# Reading a Binder Against a DUF3299 Target

## The starting design

The target is a DUF3299 domain-containing protein from Burkholderiales, possibly one domain of a longer protein. The structures and binding outcomes here are all computed estimates of interface quality; no experiment backs them.

Target sequence: MSHTSISLARPTRRTWLAMGAALALPLPALAAPFNEIAWTDLVPQGWDPAKSMRDQPGLAGLSDTDPRAQEMLDELRKIWDNAPTVPTMAGRSVKLPGYLVPLEEGKDGIREFLLVPYFGACIHTPPPPSNQIVLGRAAKPFKGLRTMDAVWASGTLQIERAASSMGVASYVMQVERVVKYQGS

Starting design, a 65-residue minibinder: MKEEAKKVIKEIFKEFKGLVINENFILPFRMLAQYILHAKGLPYFTSEESIKKLKKEVLKELKKQ

This is the structural model for those sequences.
């Protein structure tokens, strides 16, 4: 009996069975389904918004009141509001860190917001390009967060142009969760 | 970090020589500079005052050439 028990206890066979059983155990939602992305993942490789401005001859001597300065500003705004997107990002479950810009807040909390990549964007500085703004639509309104709070926004990313008073977004997120950002 | 961001902004000024000569192109420059700093991972806030100061510094450097 002891010899048979020792042979049956050989690590290779019992280890295989134990590993097999452990692999068969259901893992309840251990990881959030949201994969972390960076703002650079939303920009097509090789996109250079400065190229058209570098290719503009005769920029010397421009002022804010010069008609050519206004033309340059109009061209830059067109580039900014029509920034290209990354098609493979559509439909992905993601989380993205950014700064909160509330757009619509009801009795139950914030329902719609912009997520922006750096402090002051759309508030203290001109808006970033549209591929660097995400419109968040909160499935459940949330409270306890303020303008320019750093947050993680988690949800399903979509490619959709959305104009607002604070800027133009080329991405919309159907937001499932917004939590305060705790790190740098 | 701040010095690295200033170096980047000065390089942009030099690349767009016409913009450096233009006294009142601050807004288009801020839009571009802020994006480039963001794209490089440099957390720098481009105020109008800081941009005007760096423009003056670059103009002095270009006149010495």
């Amino acid at each position: 009996m002891s010899h048979t028990s020792i042979s049956l206890a050989r690590p290779t066979r019992r280890t295989w069975l134990a590993m097999g059983a452990a692999l068969a155990l259901p893992l309840p939602a251990l990881a959030a389904p949201f994969n972390e992305i960076a703002w650079t993942d939303l920009v097509p490789q090789g996109w250079d918004p400065a190229k058209s401005m570098r290719d503009q001859p005769g920029l010397a001597g421009l002022s804010d009141t010069d008609p050519r300065a206004q033309e340059m500003l109009d061209e830059l705004r067109k580039i900014w509001d029509n920034a290209p997107t990354v098609p493979t990002m559509a439909g992905r479950s993601v989380k993205l860190p950014g700064y909160l810009v509330p757009l619509e807040e009801g009795k139950d909390g914030i329902r719609e917001f912009l997520l922006v990549p750096y402090f002051g964007a759309c508030i203290h500085t001109p808006p970033p390009p549209s591929n660097q703004i995400v419109l968040g639509r909160a499935a459940k309104p949330f409270k306890g967060l303020r303008t320019m709070d750093a947050v993680w926004a988690s949800g399903t990313l979509q490619i959709e142009r959305a104009a607002s008073s604070m800027g133009v977004a080329s991405y919309v997120m159907q937001v499932e969760r917004v939590v305060k950002y705790q790190g740098s | 970090m701040k010095e690295e961001a200033k170096k980047v902004i000065k390089e942009i000024f030099k690349e767009f020589k016409g913009l450096v000569i233009n006294e009142n192109f601050i807004l288009p420059f801020r839009m571009l500079a802020q994006y480039i700093l963001h794209a490089k991972g440099l957390p720098y806030f481009t105020s109008e005052e800081s941009i005007k100061k760096l423009k003056k510094e670059v103009l002095k450097e270009l006149k010495k050439q």

The binder's helix 2 supplies most of the modelled contacts. Its Y35 sits among the target's W47, P49, W80 and P129, while M31 reaches L76, R77, W80 and P126. Nearby, H38 meets W39, P117, Y118 and Q132. Helix 1 adds F16 and E15 near R54, and the loop after it places N22 by S63.

Each design below edits the template, meaning the best design so far. Edits carry forward only when a design outranks it.

## 1. L27F/R30W

Rate L27F/R30W, two edits in helix 2: helps, hurts, or neutral?

Prediction: Hurts, by a wide margin; the template stays. In the template, L27 rests on the target's L73 and R30 on P126. With both edits the model finds no placement it trusts, so the new contacts can't be read. Two bulky aromatic rings may crowd this surface, but the pair doesn't show which one matters.

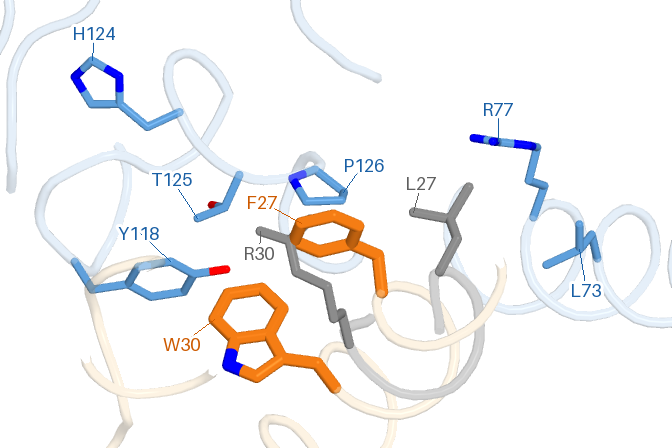
L27F/R30W with the target's L73, R77, Y118, H124, T125 and P126; old side chains are gray, new ones orange and target residues blue. Dashes in these pictures mark polar contacts in a single prediction; the text counts only contacts that most of the models share.

## 2. F45I

Is F45I, in the loop before helix 3, a better binder, a worse binder, or equivalent?

Prediction: Worse binder, by far; the template is unchanged. F45 only grazes the target's F119, G120 and T125, yet the modelled pose becomes unreliable with isoleucine. Losing the aromatic ring may matter, though such light contacts don't explain so large a drop.

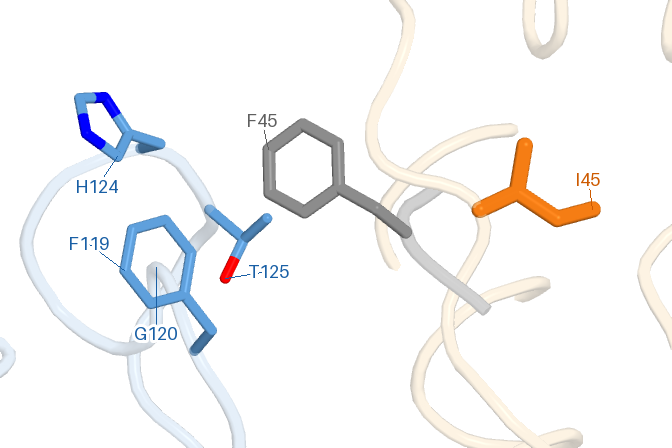
F45I laid onto the earlier design's pose, with the target's F119, G120, H124 and T125.

## 3. L32D

How does L32D, in the middle of helix 2, affect this binder compared with the template?

Prediction: It probably underperforms the template, and badly, so L32 remains. Leucine here lies against the target's A50 and W80. No dependable pose emerges with aspartate. The likely reason is polarity: a negative charge is a poor substitute for a greasy side chain beside alanine and tryptophan.

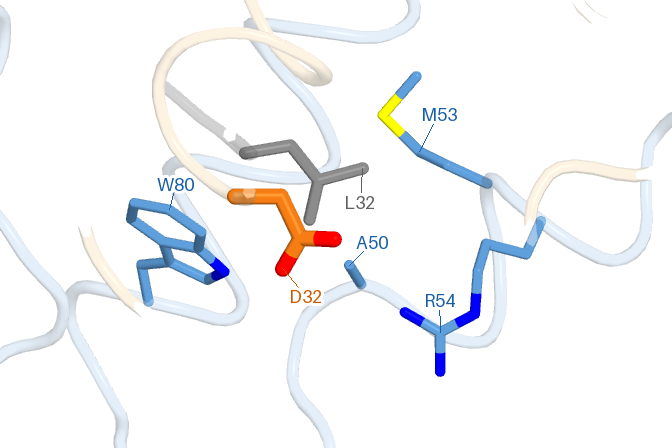
L32D with the target's A50, M53, R54 and W80.

## 4. F16W

Does the F16W variant, changed near the end of helix 1, still hold onto the target as well as before?

Prediction: No, it holds on much less well, and F16 is kept. In the template, F16 covers the target's M53 and R54. The tryptophan version has no settled binding arrangement in the model. Tryptophan is also aromatic, so its extra size is the likelier problem.

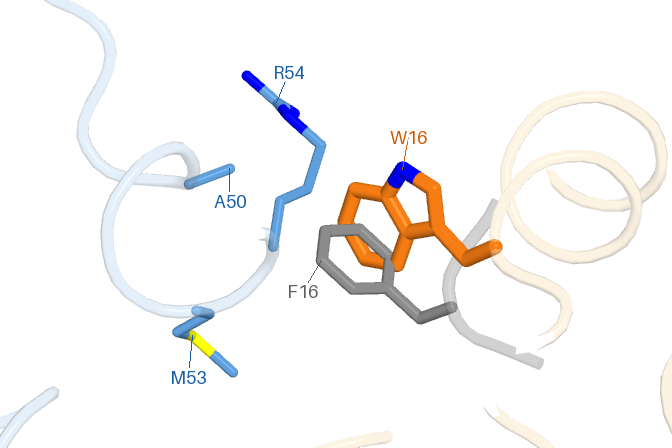
F16W laid onto the earlier design's pose, with the target's A50, M53 and R54.

## 5. L32H/H38F

Would L32H/H38F, two edits in helix 2, disrupt binding to the target?

Prediction: Yes, binding is severely disrupted; neither edit is kept. L32 sits against the target's A50 and W80. H38 touches W39, P117, Y118 and Q132, and also hydrogen-bonds to Q132. The model is unsure where the edited binder sits. H32 puts a polar ring in a greasy spot, while F38 cannot make the side-chain hydrogen bond; either could contribute.

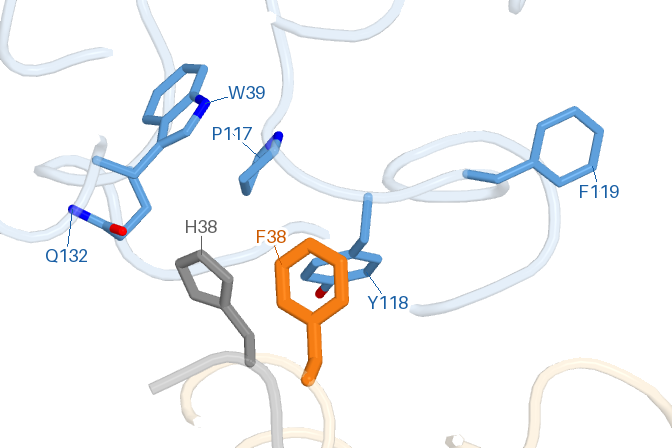
H38F laid onto the earlier design's pose, with the target's W39, P117, Y118, F119 and Q132.

## 6. H38K

Is the H38K variant, edited late in helix 2, likely to gain or lose affinity for the target?

Prediction: Likely to lose affinity, by a large amount; H38 stays. The histidine's contacts with the target's W39, P117, Y118 and Q132 have no trustworthy replacement in the model. Lysine swaps a ring for a flexible, charged chain, which probably suits this largely aromatic neighborhood poorly.

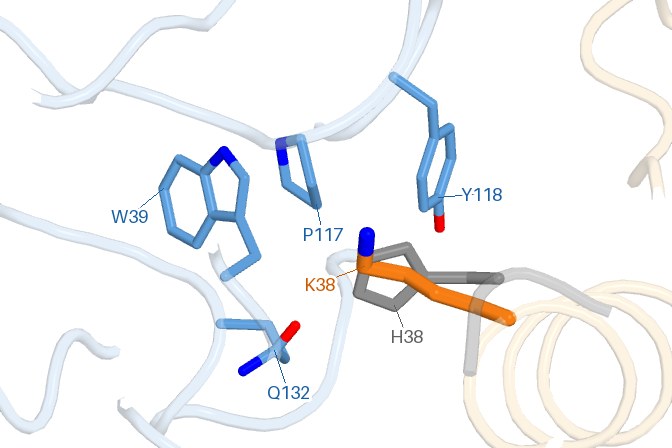
H38K with the target's W39, P117, Y118 and Q132.

## 7. F45Y

Rate F45Y, in the loop before helix 3: helps, hurts, or neutral?

Prediction: Neutral; the template keeps F45. Phenylalanine brushes the target's F119, G120 and T125, whereas tyrosine settles against H124 and T125. Tyrosine preserves the aromatic ring that isoleucine lacks, which may be why this edit is tolerated.

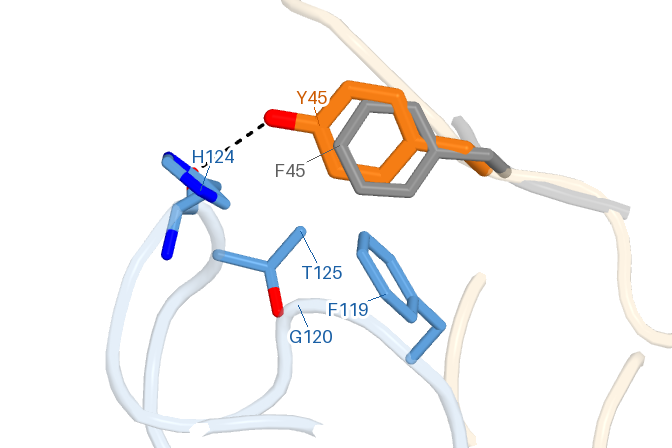
F45Y with the target's F119, G120, H124 and T125.

## 8. N22S/H38W

Is N22S/H38W, one edit in the loop after helix 1 and one in helix 2, a better binder, a worse binder, or equivalent?

Prediction: Worse binder, by a wide margin; both original residues stay. N22's side chain hydrogen-bonds to the backbone of the target's S63, while H38 contacts W39, P117, Y118 and Q132. The model gives no firm pose for the pair. Serine is shorter and tryptophan much larger, so either misfit could be to blame.

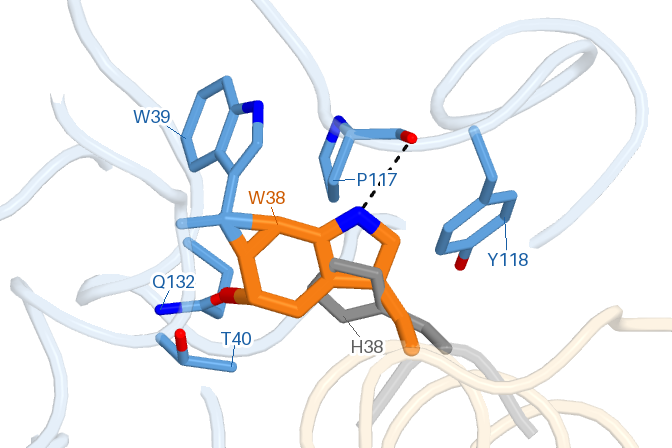
H38W with the target's W39, T40, P117, Y118 and Q132.

## 9. Y35R

How does Y35R, at the center of helix 2's contact face, affect this binder compared with the template?

Prediction: It probably underperforms the template by a large margin, so Y35 stays. The tyrosine nestles among the target's W47, P49, W80 and P129. With arginine, the modelled interface loses its definition. A charged chain likely cannot replace an aromatic ring among tryptophans and prolines.

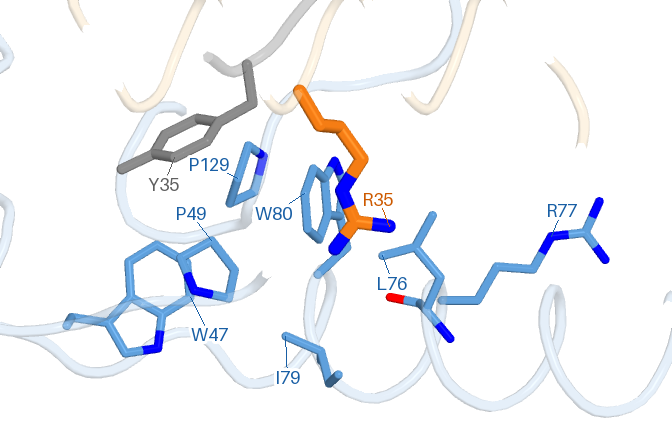
Y35R laid onto the earlier design's pose, with the target's W47, P49, L76, R77, I79, W80 and P129.

## 10. Q34V

Does the Q34V variant, changed in helix 2, still hold onto the target as well as before?

Prediction: No, it holds on less well; Q34 stays. Glutamine lies along the target's Y118, and the valine version cannot be placed with confidence. Valine is shorter and may cover that ring less fully, but one contact offers only a thin explanation.

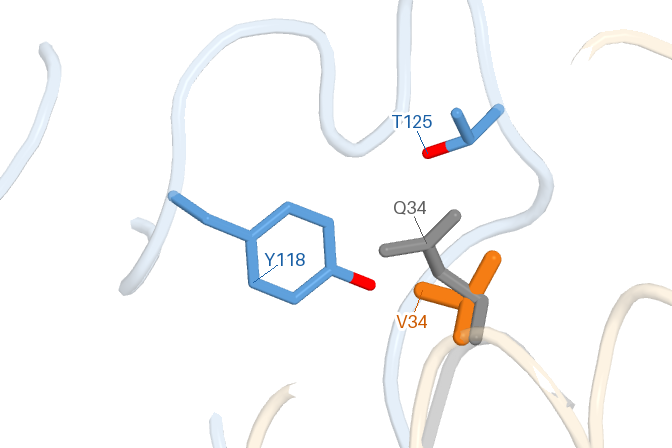
Q34V with the target's Y118 and T125.

## 11. N24L/R30I

Would N24L/R30I, at the start and middle of helix 2, disrupt binding to the target?

Prediction: No, it improves binding, and both edits enter the template. N24 skims the target's D64; L24 instead lightly meets A69 and L73. I30 keeps R30's contact with P126. The pose also shifts: F25 and P28 gain L76 and L32 gains P49, while L19 loses M72, M31 loses L76 and H38 loses W39. Greasier side chains plausibly suit this nonpolar patch, but the credit cannot be divided.

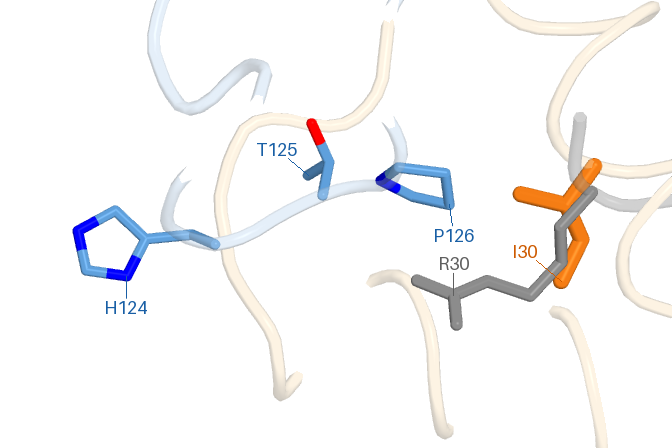
R30I with the target's H124, T125 and P126.

## 12. L19I

Is the L19I variant, edited in the loop after helix 1, likely to gain or lose affinity for the target?

Prediction: Likely neither; affinity probably holds, and the template keeps L19. Both residues rest on the target's L59. Leucine and isoleucine are equally sized and nonpolar, which fits the unchanged contact.

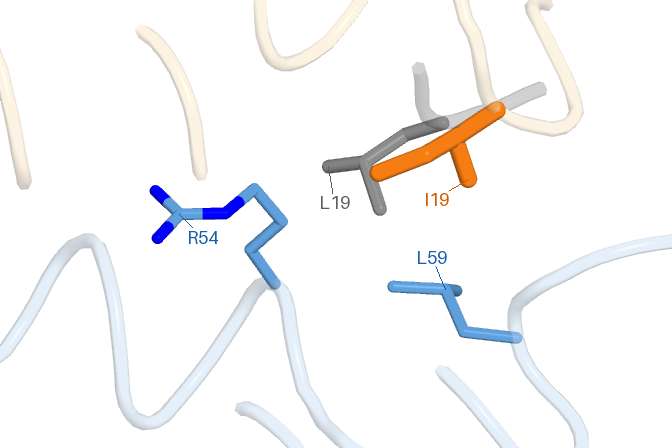
L19I with the target's R54 and L59.

## 13. E15Y/E48R

Rate E15Y/E48R, one edit in helix 1 and one in helix 3: helps, hurts, or neutral?

Prediction: Hurts, heavily; neither edit is kept. E15 forms a salt bridge with the target's R54, and E48 lies against H124. The altered binder has no clear modelled position. Y15 gives up the charge that pairs with R54 and R48 reverses the charge beside H124, so either edit, or both, may be responsible.

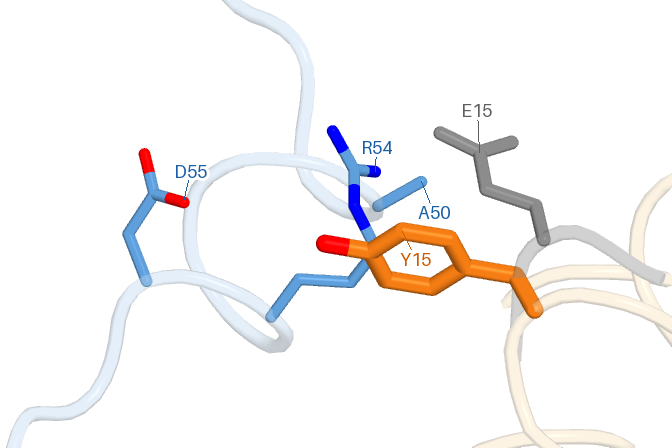
E15Y laid onto the earlier design's pose, with the target's A50, R54 and D55.

## 14. A39Q

Is A39Q, near the end of helix 2, a better binder, a worse binder, or equivalent?

Prediction: Better binder, and Q39 joins the template. A39 has no steady target contact, while Q39 hydrogen-bonds to the target's Q132. Elsewhere, F16 gains L59, V20 pairs backbone to backbone with G61, and N22 hydrogen-bonds to L62's backbone. L19 loses L59, and Y44 loses its hydrogen bond to F119's backbone. The new polar partnership is a reasonable explanation for the gain.

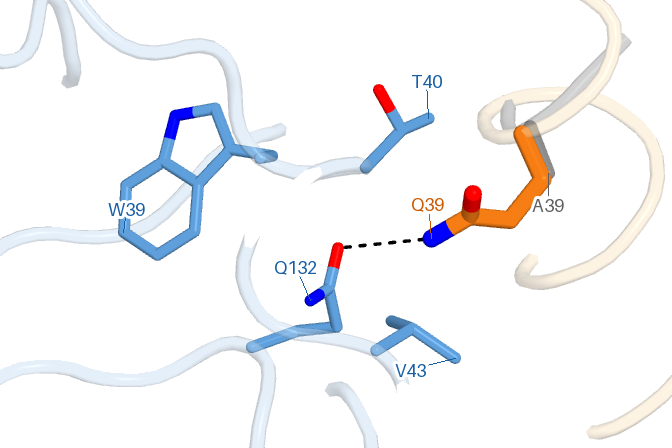
A39Q with the target's W39, T40, V43 and Q132.

## 15. E48H

How does E48H, in helix 3, affect this binder compared with the template?

Prediction: It probably underperforms the template, so E48 stays. Glutamate sits firmly against the target's H124, but histidine only skims it. F16 also loses L59 and L19 loses A60, while E15 moves away from the similarly charged D48. A negative side chain may simply suit H124 better.

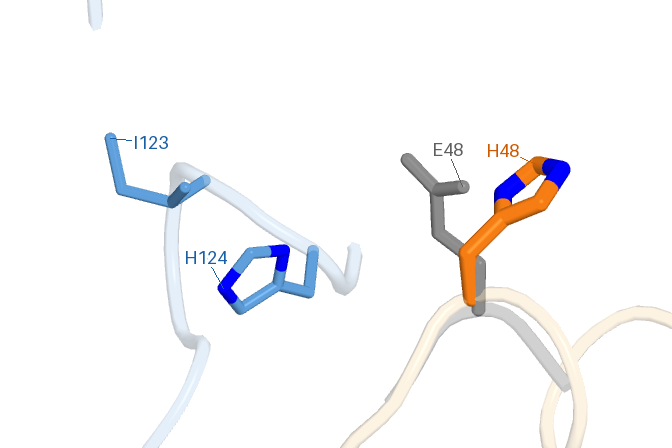
E48H with the target's I123 and H124.

## 16. E15S/L32K

Does the E15S/L32K variant, changed in helices 1 and 2, still hold onto the target as well as before?

Prediction: No, it holds on far less well; both edits are dropped. E15 pairs with the target's R54 through a salt bridge and a backbone hydrogen bond, despite lying near the like-charged D48. L32 packs among P49, A50 and M53. The model can't settle on a pose once both change. Serine removes a useful charge and lysine adds one to a greasy site; their effects aren't separated.

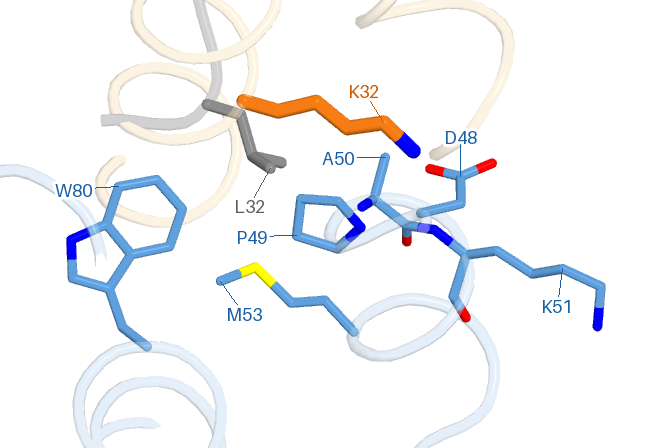
L32K laid onto the earlier design's pose, with the target's D48, P49, A50, K51, M53 and W80.

## 17. Y44P

Would Y44P, in the loop before helix 3, disrupt binding to the target?

Prediction: No, it strongly enhances binding, and P44 enters the template. Both tyrosine and proline rest on the target's Y118. E15 gains A50 and K51, but E23 comes near the like-charged D64, V20 loses its backbone pairing with G61, and F25 loses L62 and M72. Compact, nonpolar proline plausibly suits Y118's ring, yet these mixed changes don't explain the size of the gain.

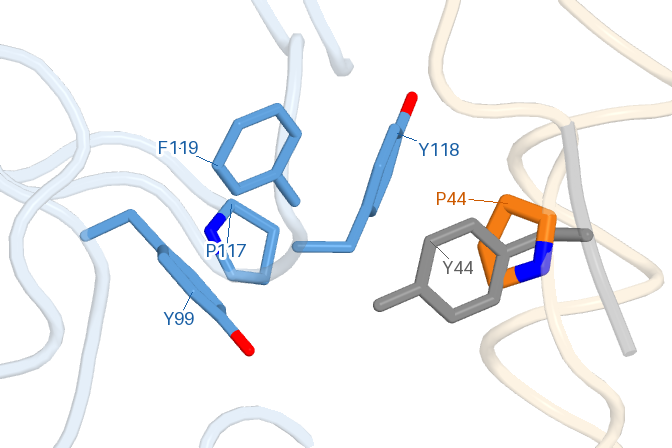
Y44P with the target's Y99, P117, Y118 and F119.

## The best design

The overall best is this Y44P design, which also carries N24L, R30I and A39Q. It is predicted to be far better than the start, with a confidently modelled interface.

Final design: MKEEAKKVIKEIFKEFKGLVINELFILPFIMLAQYILHQKGLPPFTSEESIKKLKKEVLKELKKQ

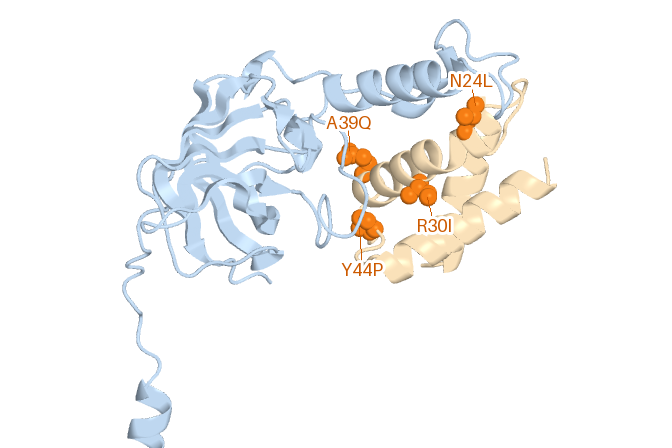
The whole final complex, with the target pale blue, the binder pale orange and the side chains that differ from the start as orange spheres.

## What this target wants from a binder

The predictions favor a helix 2 that presents a greasy, aromatic face. L32 needs to stay nonpolar against the target's P49, A50, M53 and W80: aspartate alone fails there, and histidine and lysine fail in paired edits. Y35 belongs among W47, P49, W80 and P129, where arginine does badly. H38 suits W39, P117 and Y118; lysine alone fails, as do phenylalanine and tryptophan in company. Leucine at 24 and isoleucine at 30 help as a pair, and in the final model L24 has the clearer contacts, including A69 and L73.

Around this core, F16 favors phenylalanine over the larger tryptophan. Position 45 accepts either phenylalanine or tyrosine but not isoleucine, and position 19 takes leucine or isoleucine equally well.

Polar groups pay off where they have partners. Q39 reaches Q132, N22 reaches the loop backbone around L62 and S63, and E48 suits H124 better than histidine does. E15 probably benefits from being near R54, though its replacements were tested only alongside other edits. Proline at 44, against Y118, is strongly favored even though the contacts don't fully say why.

What to avoid, on these predictions, is charge in the greasy center and oversized rings where the fit is already close.